The surface this binder covers is a mix of helix and loop, with a little strand, where hydrophobic side chains lie among polar and charged ones. It belongs to a low molecular weight phosphatase family protein from Kiloniella, possibly just one domain of it.

The target sequence: MAQKPVHVLFLSTANSARSLIAETLLRDFGGGRVRTFSAGTQPDGQMLPLVEEFLEAKGYDTAGLFSKTHKLFMEDGAPDIDLVISISAPDENEPVLGPLGALRVHWQMPSIHALKASSDQKRFIKIIYKQLEDSICQALQPSWDGLSARDVQRLFEQVGPVTQQGNKLDNEFVPERYFGDFTGTELALA

The starting design, a 66-residue minibinder with two helices: MKLDFTEEERKELRRLLEEARRAYRKIFEAEKQGDKEKTAKYAKKFLDLFEEIQKLFYRVKKRQKQ

Computed backbone of the complex, before any changes:
Amino acid sequence: MAQKPVHVLFLSTANSARSLIAETLLRDFGGGRVRTFSAGTQPDGQMLPLVEEFLEAKGYDTAGLFSKTHKLFMEDGAPDIDLVISISAPDENEPVLGPLGALRVHWQMPSIHALKASSDQKRFIKIIYKQLEDSICQALQPSWDGLSARDVQRLFEQVGPVTQQGNKLDNEFVPERYFGDFTGTELALA
Amino acid sequence: MKLDFTEEERKELRRLLEEARRAYRKIFEAEKQGDKEKTAKYAKKFLDLFEEIQKLFYRVKKRQKQ
């Protein structure tokens, strides 16, 4: 029995870097398991040129990637969304934004916009990309056969950048897997 | 690939990870407060620490090839 793809919306503030990178990665690595989207709560209206350059250099198709408002996903005729993955700074009482019926995951990642020098932004884009790649690939590693949308939500909750334990205290720790090729070495150090 | 860290290298890695985690957390604290200067300061500190961790891994990997 063929399963319908899980519709995933990555939601950030500007929708110009973090959420577009995540959309790209899940789109390409997830295949038929997913339909991917992104949006912003306060969109800039364009992808950052350094992000576009980075993704194109990696061989990704960027033609359909752009900054857009989350309100588009709340209109009649919008695609149904099963899971919203918010990518933002921590917000202890953040209002629920985006489609009301969707399951939610929160990934804590800092915004690139605080960095003024393009060389620093390029360094940060590489780290953001690696963190998102590691998290997304881990979520896709098990088979999704027979999984409900809530099961998929749990996969993304367990592997997200920074947020690993589902406990607010644990959400403040930076997981070691964000630092390059640490997987085997991190286990040896424990 | 499994890397064999010496005792001194493990101590250095643990210190760098603690510093990087603290810097990363401070980015979020500064963003929450709307303090753009502190946000940039701790973001740059995190970048530098992340690179120091990567350099440590490179040194260990190179040593093990001998």

Each step mutates the incumbent, the best design so far, and is compared with it. All structures and binding outcomes here are computed estimates, and none has been measured.

## Positions 50 and 57

On the binder's second helix, Phe50 rests against the target's Ile127 and Phe179, and Phe57 against its Phe182. What happens when F50N and F57Y make both positions more polar?

Predicted binding is far weaker, with no reliable pose. Losing the large ring at 50 is a plausible cause, though the two mutations cannot be separated.

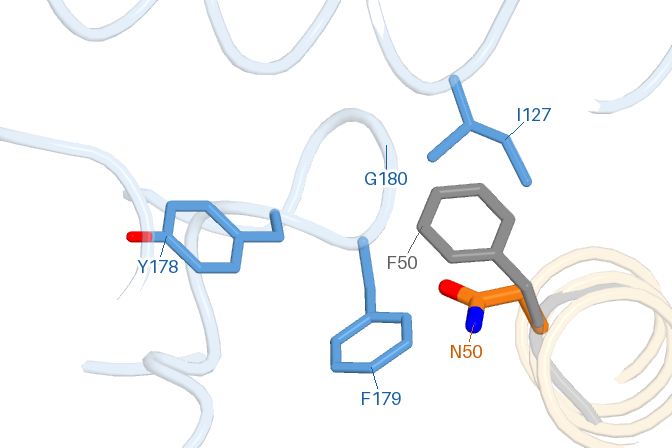
F50N overlaid on the earlier pose near target Ile127 and Phe179, with the old side chain gray, the new one orange and target residues blue. Only one of the repeated predictions is pictured each time, with dashes for its possible hydrogen bonds; the text follows the consensus of the predictions, so the two can differ.

## Positions 31 and 47

The binder's Glu31, in the first helix, touches target Pro110 and hydrogen-bonds to the Ser111 backbone. Its Leu47, in the second, sits among target Leu115, Asp120, Arg123 and Phe124. How do E31K and L47D fare together?

They leave predicted binding much weaker, and the placement is uncertain. Aspartate may bury a charge in a largely greasy site, while lysine could forfeit the hydrogen bond.

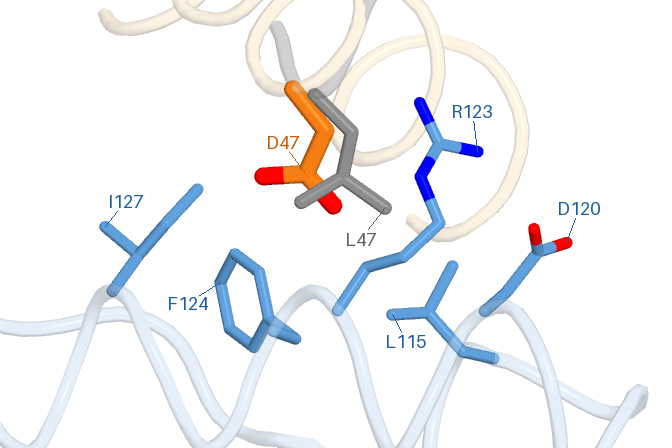
L47D overlaid on the earlier pose, among target Leu115, Asp120, Arg123 and Phe124.

## An amide at 28

Phe28, on the binder's first helix, lies against the target's Ala89, Pro90, Gln108, Met109, Pro110 and Val162. What does F28Q do here?

Predicted binding weakens sharply, and no dependable pose emerges. A flexible, polar amide probably cannot replace a flat ring against these prolines.

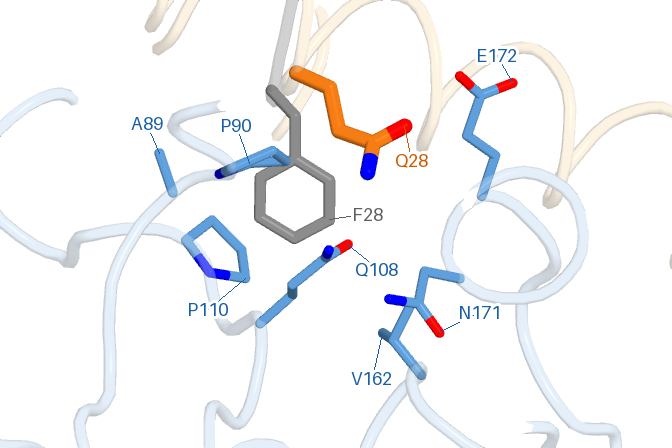
F28Q overlaid on the earlier pose, near target Ala89, Pro90, Gln108 and Pro110.

## A ring at 27

Next door, the binder's Ile27 touches the target's Pro110. How does the larger side chain of I27F compare?

The result is far weaker predicted binding. Without a trustworthy pose, we can only suspect that the ring crowds a space that suits isoleucine.

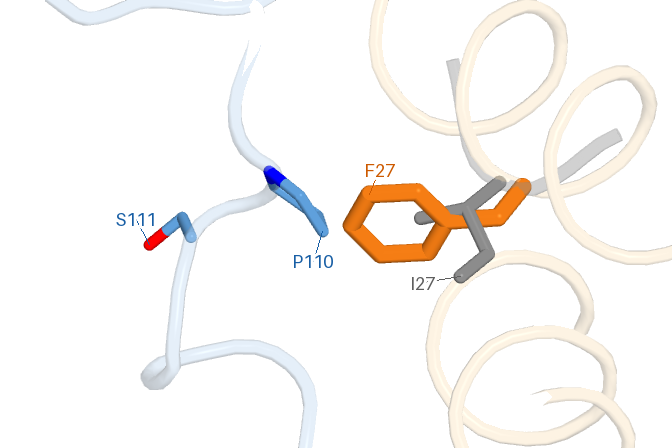
I27F overlaid on the earlier pose, beside target Pro110 and Ser111.

## Two tyrosines

The binder's Leu3, in the opening loop, has no consistent target contact, while Phe28 covers the target patch around Pro90 and Pro110. What follows from L3Y with F28Y?

Binding is predicted to be much weaker, with no settled pose. The patch may lack room or a partner for a hydroxyl, but L3Y could also contribute.

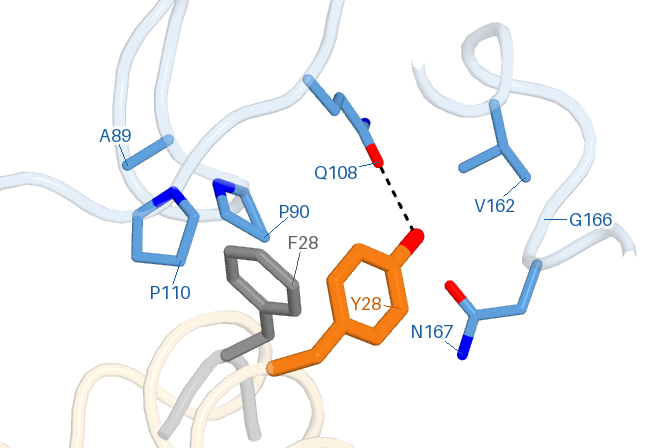
F28Y near target Ala89, Pro90, Gln108 and Pro110.

## Positions 1 and 57

At the binder's tip, Met1 makes no lasting contact, and Phe57 leans on the target's Phe182. Where do M1V and F57W take the design?

Toward weaker predicted binding, with the pose in doubt. Tryptophan may be too bulky, although this step does not isolate it.

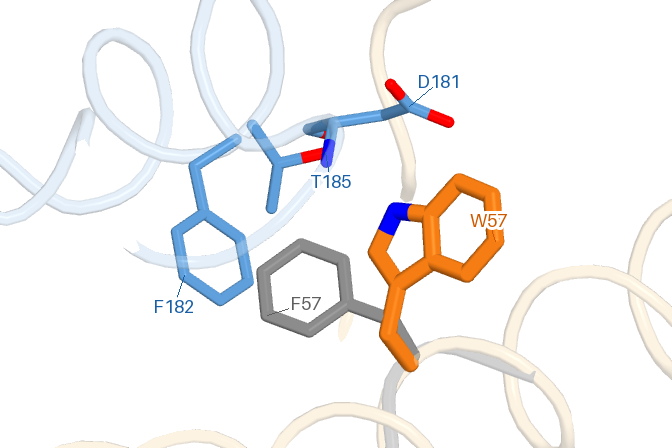
F57W overlaid on the earlier pose, near target Asp181, Phe182 and Thr185.

## Valine at 28

Consider again the binder's Phe28, spread over the target's Ala89, Pro90 and Gln108 to Pro110. What if F28V makes it small but still hydrophobic?

Predicted binding is weaker. Valine reaches only Ala89, and the binder shifts. Its Tyr24 picks up target Gln108 and Met109, but Ile27 leaves Pro110 and Glu31 loses its hydrogen bond. Size and shape seem to matter here along with hydrophobicity.

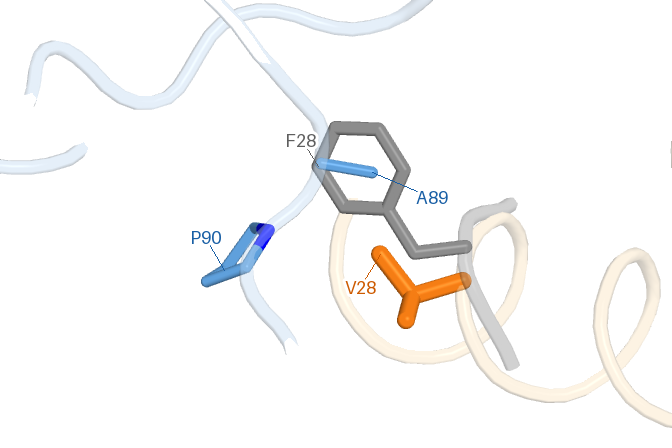
F28V near target Ala89 and Pro90, with the old binder overlaid on the new pose.

## Positions 25 and 51

The binder's Arg25, on the first helix, has no regular target partner, and Glu51, on the second, forms a salt bridge with the target's Arg123. R25K and E51D preserve both charges. Does the exchange matter?

It does: predicted binding weakens. The pose moves, yet Asp51 keeps the bridge and Lys25 stays unengaged, so the contacts offer no clear explanation.

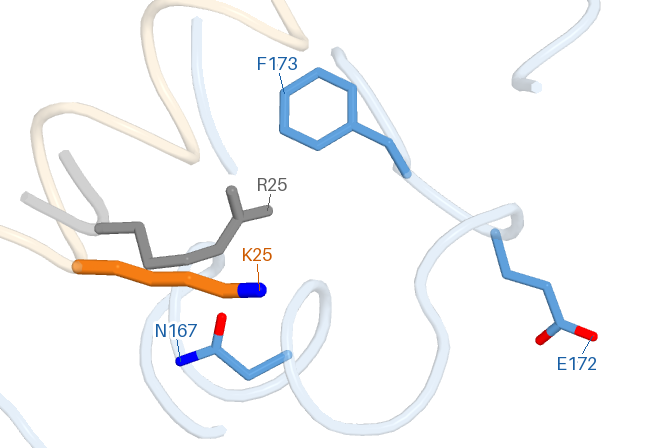
R25K near target Asn167, Glu172 and Phe173.

## Positions 20 and 54

Ala20, on the binder's first helix, only grazes the target's Val174, and Gln54, on the second, holds no steady contact. What comes of A20F with Q54S?

Predicted binding is far stronger, and this becomes the incumbent. In a shifted pose, Phe20 meets target Val162 and Phe179, while Ser54 hydrogen-bonds to the Phe179 backbone and touches Leu187. The binder's Tyr24 trades target Pro110 for Thr163. The ring probably fills vacant hydrophobic space, and the short serine may allow a closer approach, but neither can take the credit alone.

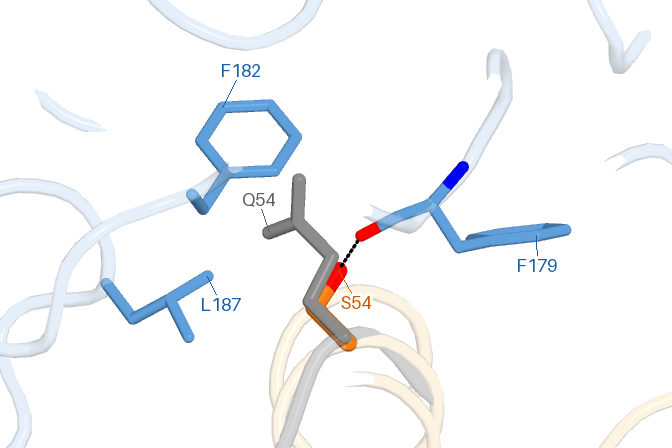
Q54S near target Phe179, Phe182 and Leu187, with the old binder overlaid on the new pose.

## Glutamate at 61

In the new incumbent, Lys61, late in the second helix, forms a salt bridge with the target's Glu176. What is the effect of reversing its charge with K61E?

Much weaker binding is predicted. Glu61 merely brushes target Thr183, and the binder's Phe20 loses target Phe179. Giving up the bridge is the likely cost, perhaps compounded by repulsion between the acids.

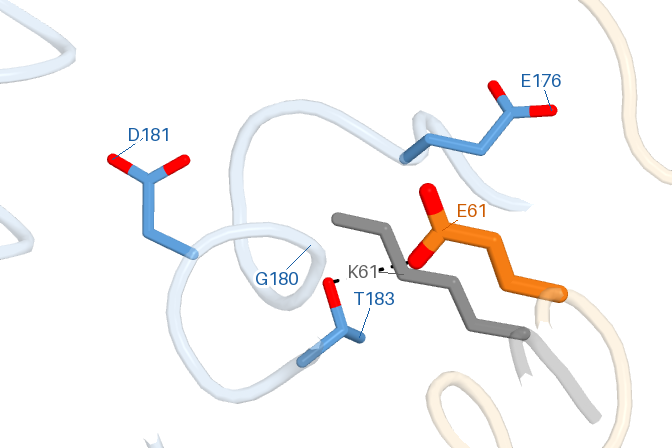
K61E near target Glu176, Asp181 and Thr183.

## A hydroxyl at 50

The binder's Phe50 now nestles against the target's Ile127, Phe179 and Phe182. How does the site respond to F50Y?

Predicted binding grows stronger, and F50Y joins the incumbent. Tyrosine keeps those contacts and adds hydrogen bonds to target Gln131 and the Tyr178 backbone, though the binder's Ser54 leaves Leu187. The hydroxyl appears to find polar partners while the ring, which asparagine lacked, preserves the packing.

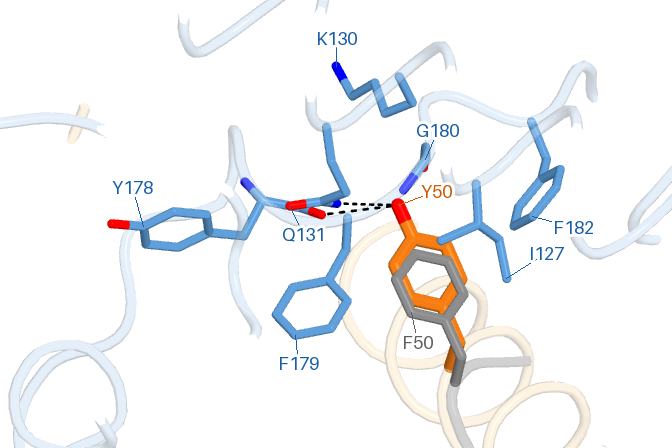
F50Y among target Ile127, Gln131, Tyr178, Phe179 and Phe182.

## A ring at 61

The binder's Lys61 both lies along the target's Glu176 and pairs with its charge. What does K61F make of this position?

It makes predicted binding far weaker. Phe61 settles on target Phe182, while the binder's Tyr50 loses that same residue. Both replacements at 61 give up the salt bridge, suggesting that the positive charge is what counts.

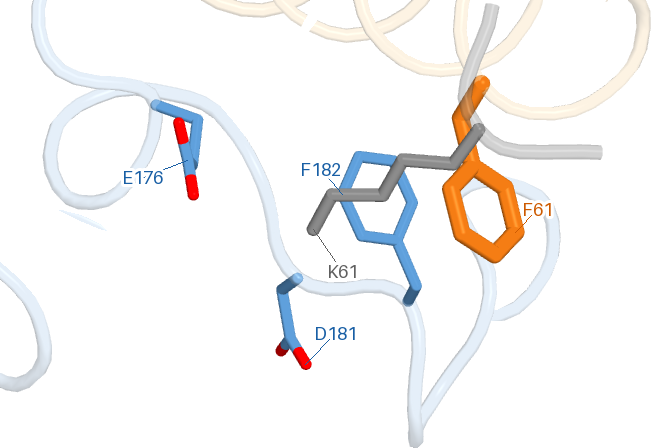
K61F near target Glu176, Asp181 and Phe182.

## Valine at 57

In the current pose, the binder's Phe57 spans the target's Val174, Glu176 and Phe179. What changes with F57V?

Predicted binding comes out weaker. Valine retains only Glu176, and new contacts from the binder's Phe5 and Leu13 to target Pro175 do not compensate. It is probably too short to reach the hydrophobic partners.

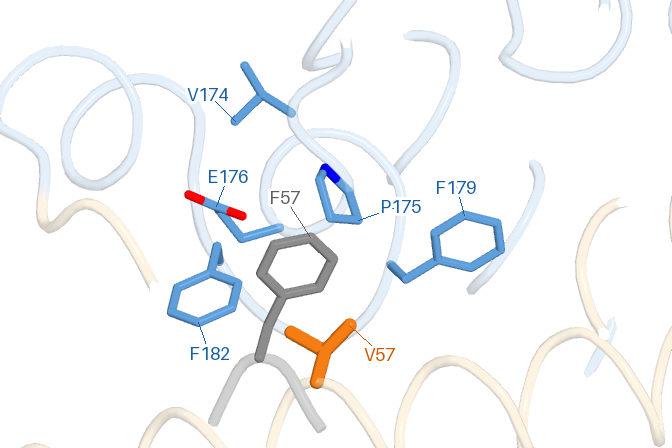
F57V near target Val174, Glu176 and Phe179.

## Valine at 53

Ile53, on the binder's second helix, also touches the target's Phe179. How much does the carbon removed by I53V matter?

Predicted binding is essentially unchanged, and the incumbent stays. Val53 still reaches Phe179, which probably explains the tolerance, although a few contacts elsewhere lapse.

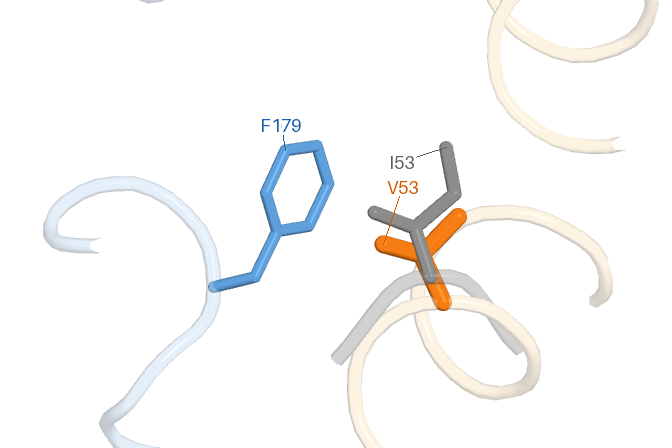
I53V beside target Phe179.

## Positions 28 and 44

The binder's Phe28 still covers the target's Ala89, Pro90 and Gln108 to Pro110. Lys44, on the second helix, forms a salt bridge with target Asp120, close to the like charge of Arg123. How does this incumbent take F28Q with K44R?

Its predicted binding becomes weaker. Gln28 hardly meets Gln108, and Arg44 touches Asp120 without the bridge. The earlier lone F28Q points to the missing ring, but K44R may share the cost.

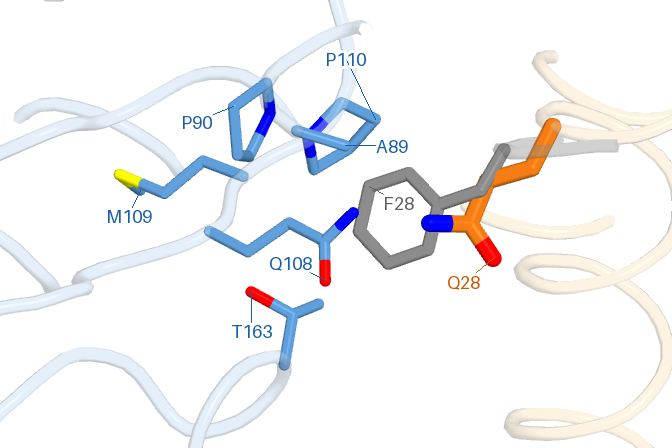
F28Q near target Ala89, Pro90, Gln108 and Pro110.

## Leucine at 46

On the binder's second helix, Phe46 presses against the target's Phe124, Ile127 and Thr163. What happens when F46L substitutes an aliphatic side chain?

Predicted binding turns much weaker. Leucine loses those partners and only skims target Pro110, while the binder's Tyr50 loses its hydrogen bond to Gln131. The ring seems to brace the surrounding interface as well as fill its own site.

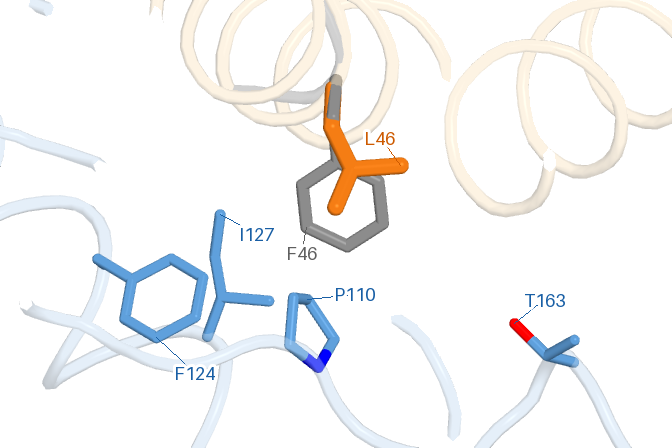
F46L near target Pro110, Phe124, Ile127 and Thr163.

## Positions 5 and 36

The binder's Phe5, in the opening loop, has no persistent contact, and Lys36, in the second helix, just grazes the target's Ala114. What do F5Y and K36D bring?

Predicted binding stays about the same, so neither is kept. Tyr5 brushes target Phe173, and Asp36 brushes His113 and Ala114. Such glancing contacts probably contribute little.

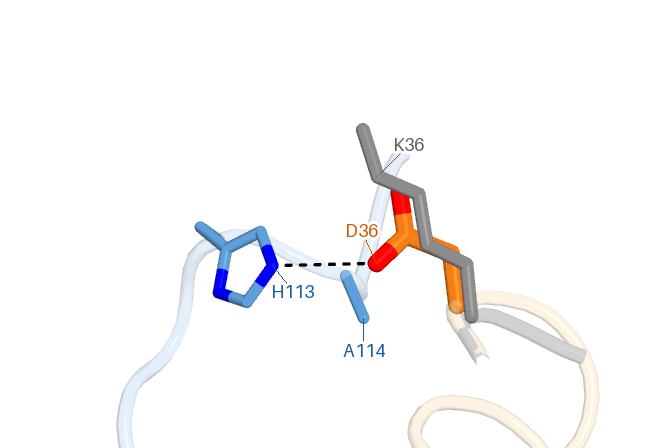
K36D near target His113 and Ala114.

## What this target wants

The best design overall carries A20F, Q54S and F50Y. Its modelled interface is confident, and its predicted binding is far stronger than the starting design's.

Its sequence: MKLDFTEEERKELRRLLEEFRRAYRKIFEAEKQGDKEKTAKYAKKFLDLYEEISKLFYRVKKRQKQ

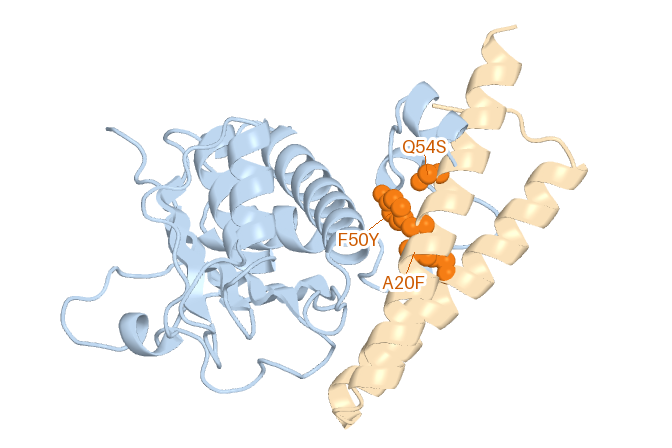
The whole final complex, with the target pale blue, the binder pale orange and side chains that differ from the start as orange spheres.

The predictions favor aromatic rings spread across both binder helices. Phe28 covers the target's Pro90 and Pro110, Phe46 meets its Phe124 and Ile127, and Phe20, Tyr50 and Phe57 gather around its Phe179. At 50, they prefer a ring with a hydroxyl that reaches target Gln131 and the Tyr178 backbone. Phenylalanine at 20 and a small serine at 54 are supported only as a pair.

They also favor a positive side chain at binder position 61, facing target Glu176. The model retains salt bridges from the binder's Lys44 to target Asp120 and from Asp48 and Glu51 to target Arg123, along with Leu47 against target Phe124 and Glu31's hydrogen bond to the Ser111 backbone, though none of these was tested alone.

The predictions argue against shrinking the rings at 28, 46 or 57, putting a polar side chain at 28, enlarging Ile27 to a ring, or removing the positive charge at 61. There appears to be more freedom at 53, which accepts valine, and at the peripheral positions 5 and 36.